The surface this binder covers, on a bacterial two-component DNA-binding response regulator, combines a helix bearing charged and aromatic side chains with neighboring loops that expose alanine, valine and proline. All structures and effects on binding described here come from computation rather than measurement, and may be mistaken.

Target sequence: MSGEKILLVDDEKDILEYFGKALKREGFRVLTAENGEDSLVLAKRELPDLIVLDVIMQGMDGGEVAQILRETKETVNIPVIFLSAAVQENNEGIVKRYMYIAKVTPIVQIIAKIKEILRNGRVNG

Starting binder, 64 residues: QLHFPDPEDLDLDDSKVYLKILFKSALIALKSIPKEGEKALSNFIAAVKQYIKVLAVYERRKNQ

Predicted structure:
Amino acid sequence: MSGEKILLVDDEKDILEYFGKALKREGFRVLTAENGEDSLVLAKRELPDLIVLDVIMQGMDGGEVAQILRETKETVNIPVIFLSAAVQENNEGIVKRYMYIAKVTPIVQIIAKIKEILRNGRVNG
Amino acid sequence: QLHFPDPEDLDLDDSKVYLKILFKSALIALKSIPKEGEKALSNFIAAVKQYIKVLAVYERRKNQ
């Protein structure tokens, strides 16, 4: 079912627009936050189905955001995907139970991963 | 192995942002060479090659 709510977190507006446009085209509802503090407020208020989270941000970084989300009753079960400017051997991987995807990855692949995670969450494997 | 979008699939606005993403990724790879050696160098080269490809398509379209 289209219409899942995605919270997209990145401290650069043009990057939020770049990824946000593609997600909206796929039928997602998109919320954006430009910093870690705002992302936490929005996550608790709006209860998105998935959070796409920049790793490297000014102030509160992505790791700090993810930790707080896991410690907060309302948001503990919301899946998180990290997007990173850092490139690894492959476009994606799992580190400490989190999915990391390189920002250079074709948007279609990022969207496919988002859909996969939302599907698996509904199966409750 | 890293996969990149086809530069022809990016419109002008997307290309501008994507070039920024590639530049940041290249800088991080470059800074990682002392610690990670050949792997970081390979990532740096890949990002720079892609940057050149995307820039060429961007400049061609901007001038049309």
């Amino acid at each position: 079912m289209s219409g899942e709510k995605i919270l997209l977190v990145d401290d650069e507006k043009d990057i939020l627009e770049y990824f946000g446009k593609a997600l909206k085209r796929e039928g997602f509802r998109v919320l954006t936050a430009e910093n870690g503090e705002d992302s936490l407020v929005l996550a608790k208020r709006e209860l998105p189905d998935l959070i796409v989270l920049d790793v490297i941000m000014q102030g509160m970084d992505g790791g700090e955001v993810a930790q707080i989300l896991r410690e907060t009753k309302e948001t503990v079960n919301i899946p998180v995907i990290f997007l990173s400017a850092a490139v690894q051997e492959n476009n994606e991987g799992i580190v400490k139970r989190y999915m990391y995807i390189a920002k250079v990855t074709p948007i279609v692949q990022i969207i496919a991963k988002i859909k996969e995670i939302l599907r698996n969450g509904r199966v409750n494997g | 192995q890293l996969h990149f979008p086809d530069p022809e699939d990016l419109d002008l606005d997307d290309s501008k942002v994507y070039l920024k993403i590639l530049f940041k990724s290249a800088l991080i790879a470059l800074k990682s060479i002392p610690k990670e050696g050949e792997k970081a160098l390979s990532n740096f080269i890949a990002a720079v090659k892609q940057y050149i490809k995307v820039l060429a398509v961007y400049e061609r379209r901007k001038n049309q």

The minibinder has an N-terminal loop and two helices. Its first helix sets Val17, Tyr18, Ile21 and Leu22 against a patch running from target Ile15 and Tyr18 to Val104, with salt bridges alongside. Its N-terminus and second helix reach the target loop around Val87.

The first trial, H3Q+K16P+N43D, is predicted to improve binding. Binder Gln3 loses the backbone hydrogen bond that histidine made to target Asn91, Asp43 leaves target Val87 and only grazes Gln88, and position 16 has no lasting contact either way. These contacts do not explain the gain, but the variant becomes the baseline.

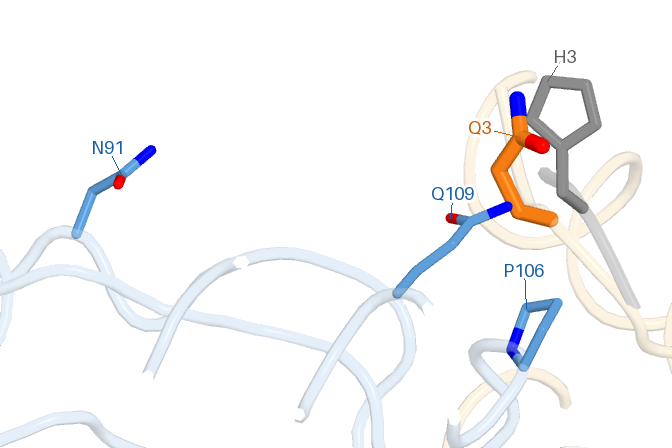
H3Q is shown with the old side chain in gray, the new one in orange, and target Asn91, Pro106 and Gln109 in blue. In every panel, a dashed line is a polar contact in that particular model; some don't hold up in repeat predictions, and the text doesn't count them.

F4Y+V17N+L22M is computed to be strongly unfavorable. In the baseline, binder Phe4 and Leu22 rest on target Val104, and binder Val17 on target Asp14, Ile15 and Tyr18. The variant cannot be placed reliably; burying a polar asparagine is one plausible cost.

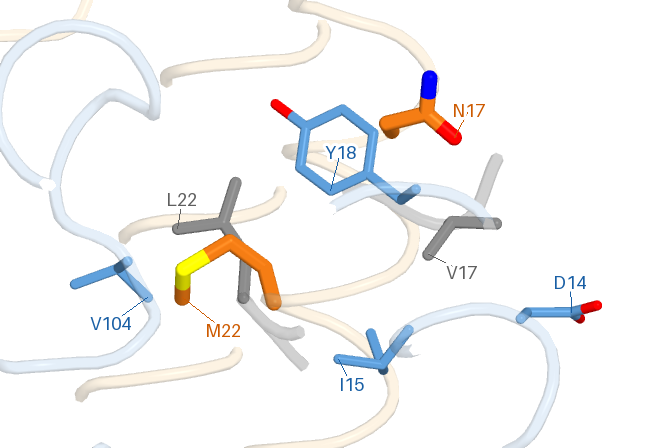
V17N and L22M appear with target Asp14, Ile15, Tyr18 and Val104.

F4W+D11G+S32N is predicted to impair binding severely. Binder Trp4 keeps target Val104 and adds Val87, while position 32 stays off the interface. Gly11 forfeits the aspartate's salt bridges to target Lys21 and Arg25 and may loosen the binder loop, which could outweigh the extra packing.

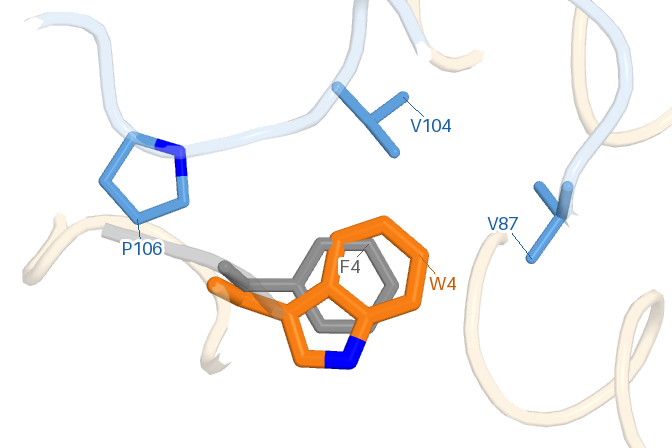
F4W is drawn with target Val87, Val104 and Pro106.

For V17S+Y18W+I28E, the computed effect is highly unfavorable, and no dependable pose emerges. Binder Tyr18 normally hydrogen-bonds to the backbone of target Val104, and binder Ile28 covers target Ala85 and Ala86. Losing that hydroxyl, putting a charge against the alanines and shrinking binder Val17 could each contribute.

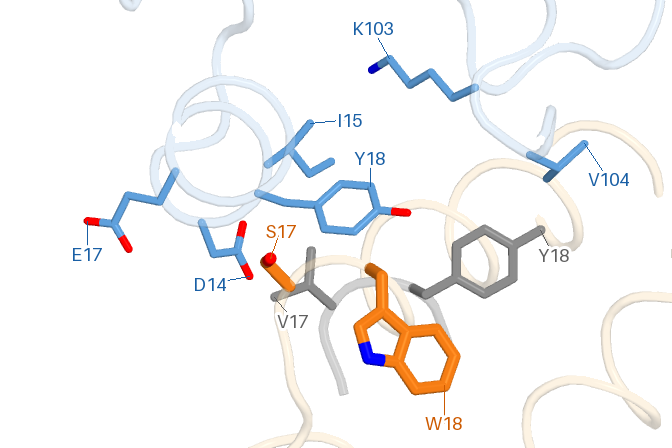
Y18W and V17S are overlaid on the earlier pose, with target Asp14, Ile15, Glu17, Tyr18, Lys103 and Val104.

D43M+K49E is computed to be favorable. Where binder Asp43 only brushed target Gln88, methionine lies against both Val87 and Gln88, and the binder's N-terminus regains backbone hydrogen bonds to target Glu89 and Asn90. Binder position 49 makes no steady contact, so the added nonpolar packing is the likelier cause, though it is not isolated. Both substitutions are carried forward.

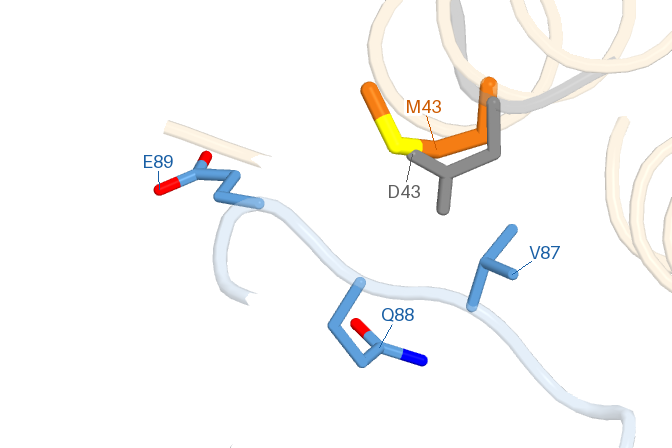
D43M is shown beside target Val87, Gln88 and Glu89.

Q3H+P5V+S25D is predicted to impair binding greatly. In the current baseline, binder Gln3 hydrogen-bonds to target Asn91 and Gln109, Pro5 sits on target Pro106, and Ser25 bonds to the backbone of target Ala85. The variant's pose is uncertain, but a carboxylate probably substitutes poorly for that small hydroxyl.

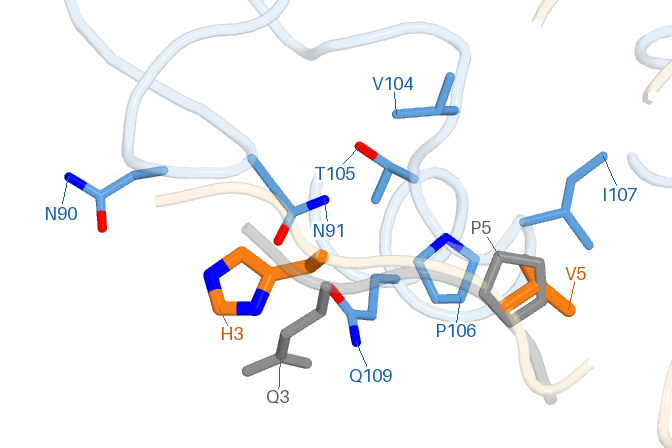
Q3H and P5V are superimposed on the earlier pose, with target residues including Asn91, Pro106 and Gln109.

The trial of P5T+I21L+K24A is computed to be unfavorable. Binder Leu21 retains target Ile15, Tyr18 and Lys103 but misses Phe19 and Val104, which isoleucine reached. Ala24 gives up the salt bridge to target Glu12, and Thr5 only skims target Pro106, so the cost may be shared.

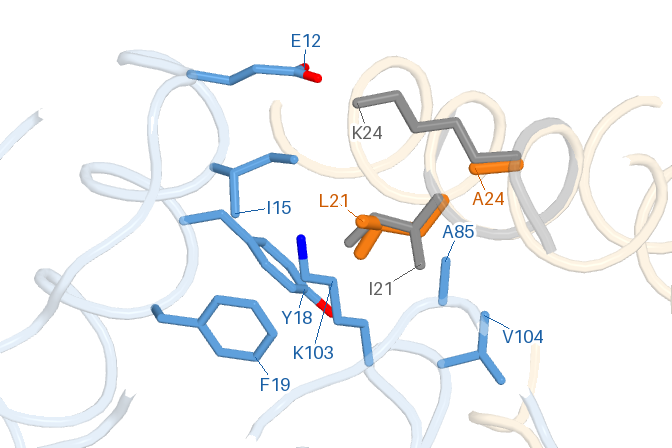
I21L and K24A appear among target residues including Glu12, Ile15, Tyr18, Phe19 and Val104.

Q3Y+F4L is predicted to impair binding. Binder Tyr3 keeps the backbone bond to target Asn91 and leans on that residue, but loses the bond to target Gln109. Leu4 still meets target Val104, perhaps covering it less well than the phenyl ring.

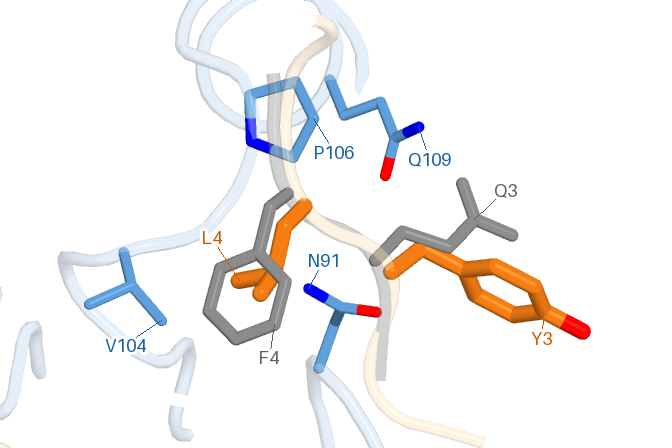
Q3Y and F4L are drawn with target Asn91, Val104, Pro106 and Gln109.

K20G+L22K is computed to be very unfavorable, with no trustworthy placement of the binder. Glycine removes the side chain that bridges target Glu12 and Asp14, and tends to destabilize helices. Lysine brings a charge to where leucine covered target Val104. Either might account for the result.

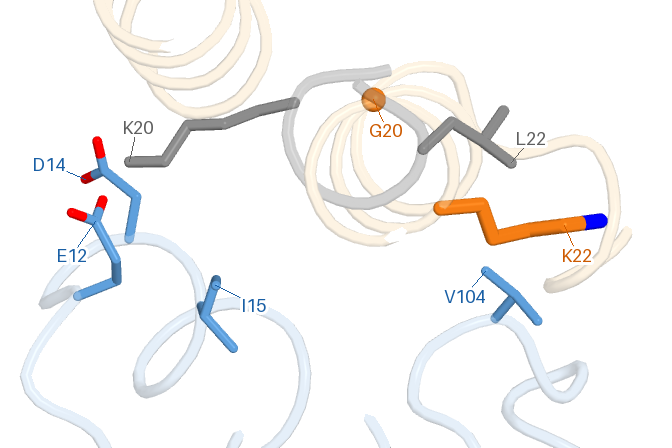
L22K and K20G are shown with target Glu12, Asp14, Ile15 and Val104.

With D11E+I21M, predicted binding is essentially unchanged. Binder Glu11 preserves the bridges to target Lys21 and Arg25, suggesting that charge matters more than length here. Met21 keeps the isoleucine's partners except target Val104. The baseline stays as it is.

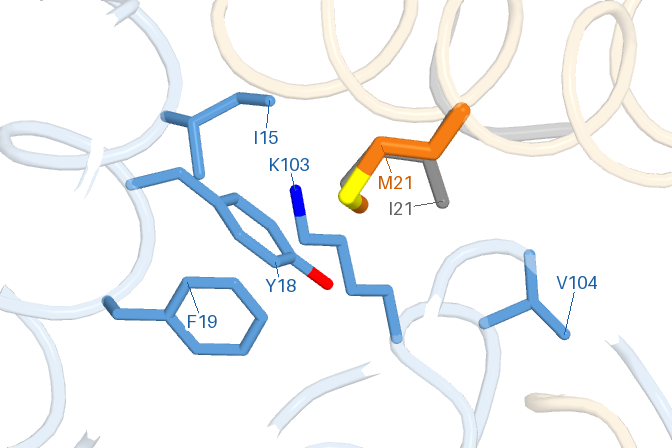
I21M appears with target Ile15, Tyr18, Phe19, Lys103 and Val104.

L2G+V17S is predicted to impair binding sharply. Binder Gly2 loses the leucine's packing against target Val87 and its backbone bond to target Glu89. Ser17 holds target Tyr18 but lets go of Asp14 and Ile15 on the same helix. Both substitutions remove nonpolar surface, a likely source of the penalty.

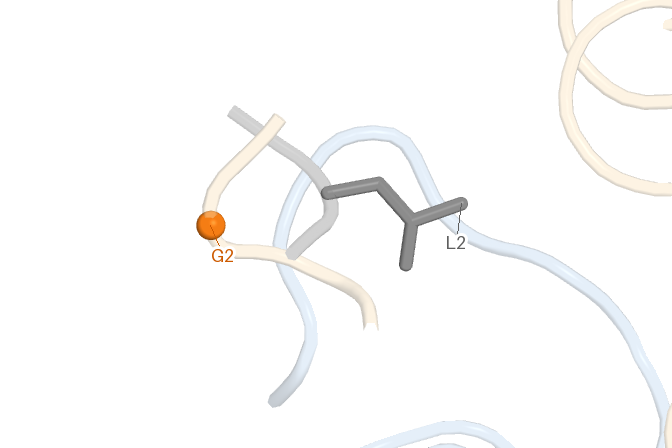
L2G is shown with the old binder laid onto the new pose and no target residue near enough to draw.

D11P+D14T is computed to be strongly unfavorable. Binder Thr14 still lies against target Tyr18, but the salt bridges from the two binder aspartates to target Lys21, and from Asp11 to target Arg25, are gone. Together with the glycine and glutamate variants at position 11, this suggests that the basic patch needs an acidic partner.

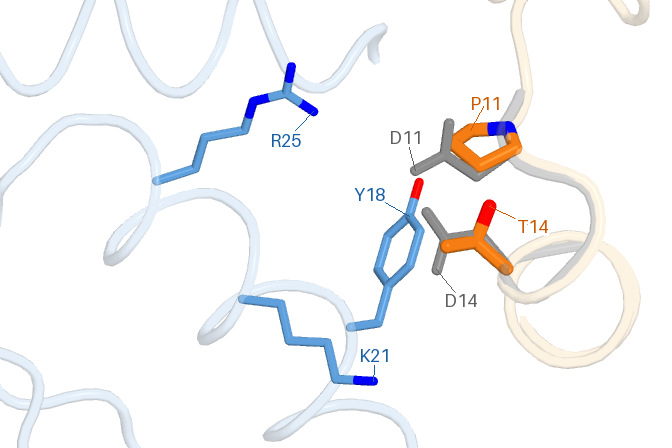
D14T and D11P are drawn with target Tyr18, Lys21 and Arg25.

Q3E+Y18Q is predicted to impair binding by a wide margin. Binder Glu3 keeps the glutamine's hydrogen bonds, so suspicion falls on binder Gln18. It bonds to target Tyr18 instead of the Val104 backbone, and lacks the ring that covered that valine. Binder Asp11 also loses its bridge to target Arg25.

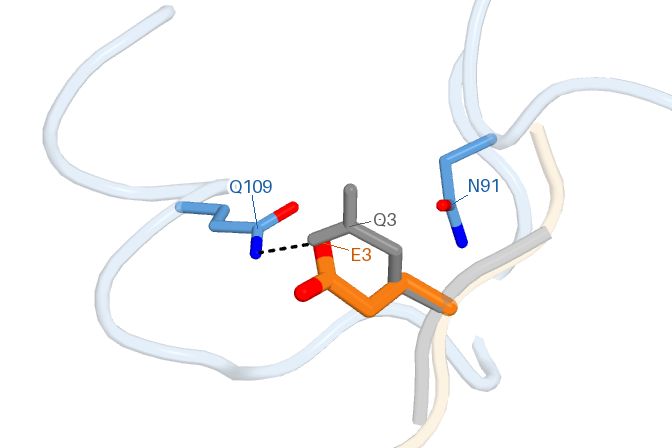
Q3E is shown beside target Asn91 and Gln109.

P5M+K39Y is computed to be about neutral. Binder Met5 touches target Ile107 as well as Pro106, and Tyr39 reaches target Gln88 where the baseline lysine has no stable partner. Binder Leu2, meanwhile, slips off target Asn91. The new contacts bring no clear net gain, and neither substitution is kept.

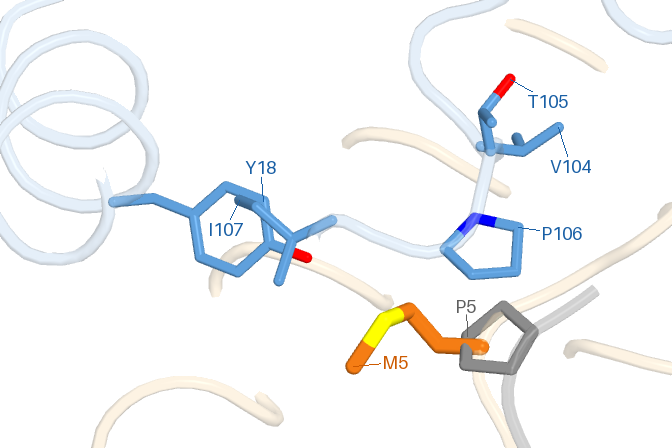
P5M appears with target Tyr18, Val104, Thr105, Pro106 and Ile107.

For F4V+K20R, the prediction is heavily impaired binding. Binder Val4 still contacts target Val104, and Arg20 still bridges target Glu12 and Asp14, though it no longer packs against the latter. The binder's N-terminus loses its bonds to target Glu89 and Asn90. A smaller side chain at position 4 may anchor the loop poorly, but the contacts only partly explain so large a drop.

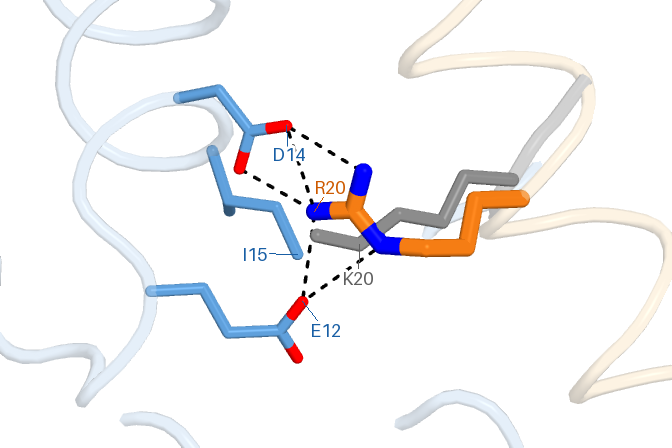
K20R is drawn with target Glu12, Asp14 and Ile15.

M43D+A47L is predicted to improve binding. Binder Ala47 had no persistent contact, whereas leucine spans target Val87 and Val104. Asp43 retains target Val87 but not Gln88, which binder Glu36 now meets. The leucine plausibly fills a hydrophobic gap, although it is not tested alone. The pair enters the baseline despite losing the N-terminal bonds to target Glu89 and Asn90, so those appear dispensable.

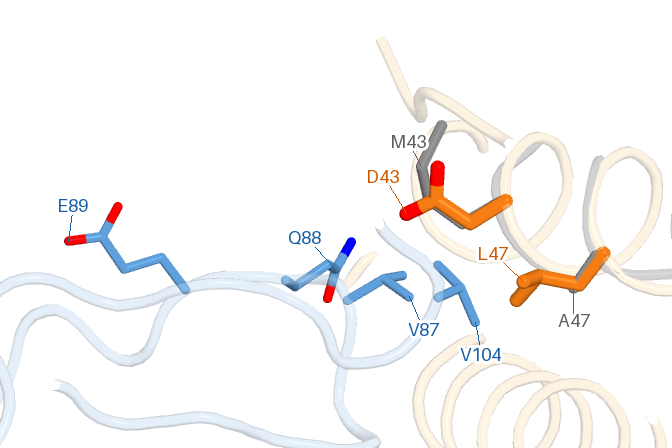
M43D and A47L are shown with target Val87, Gln88, Glu89 and Val104.

P5Y+L22N is computed to be highly unfavorable and gives no reliable pose. Tyrosine replaces the compact proline facing target Pro106, and asparagine replaces the leucine on target Val104. A polar amide probably suits that valine badly, though every substitution at binder position 22 comes with others.

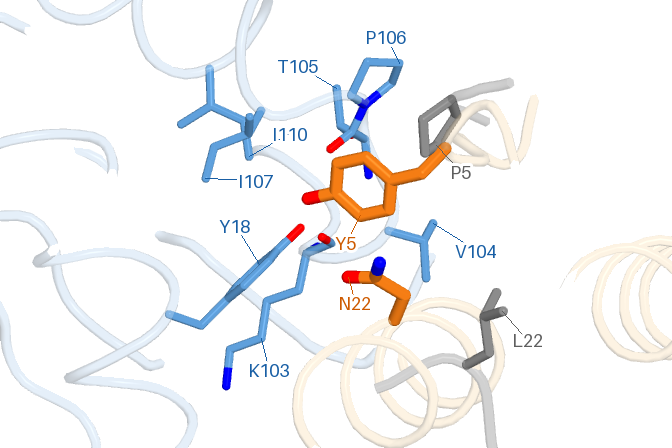
P5Y and L22N are overlaid on the earlier pose, with target residues including Tyr18, Val104 and Pro106.

The best design overall is the starting binder with H3Q+K16P+N43D+A47L+K49E. Its interface is modelled with confidence, and its predicted binding is greatly improved.

Final sequence: QLQFPDPEDLDLDDSPVYLKILFKSALIALKSIPKEGEKALSDFIALVEQYIKVLAVYERRKNQ

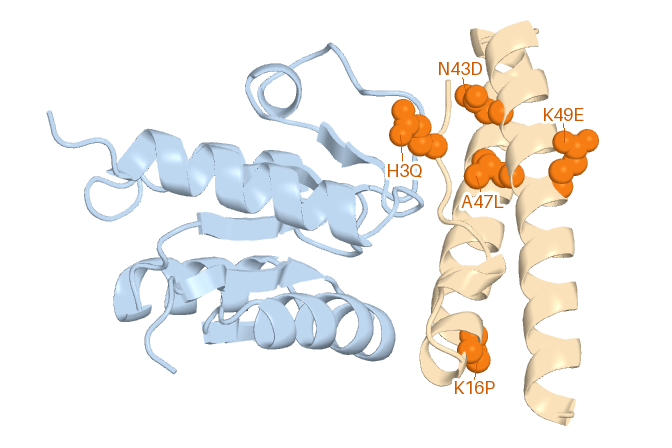
The whole final complex shows the target in pale blue, the binder in pale orange, and side chains that differ from the start as orange spheres.

Against this target, the predictions favor a hydrophobic center on the binder: Val17 and Ile21 against target Ile15 and Tyr18; Phe4, Tyr18 and Leu22 around target Val104; and Leu47 linking that valine to target Val87. The best design also keeps binder Leu2 on target Val87, Ile28 over the target alanines, and the hydroxyls of binder Tyr18 and Ser25 bonded to target backbone.

At the rim they favor complementary charge, with acids at binder positions 11 and 14 facing the target's Lys21 and Arg25 patch, and lysines at 20 and 24 facing its Glu12 and Asp14 patch. Binder positions 39 and 43 look more permissive. Since the substitutions come in groups, these assignments are inferences, but the predictions argue against shrinking the hydrophobic anchors, making them polar or charged, or stripping away those salt bridges.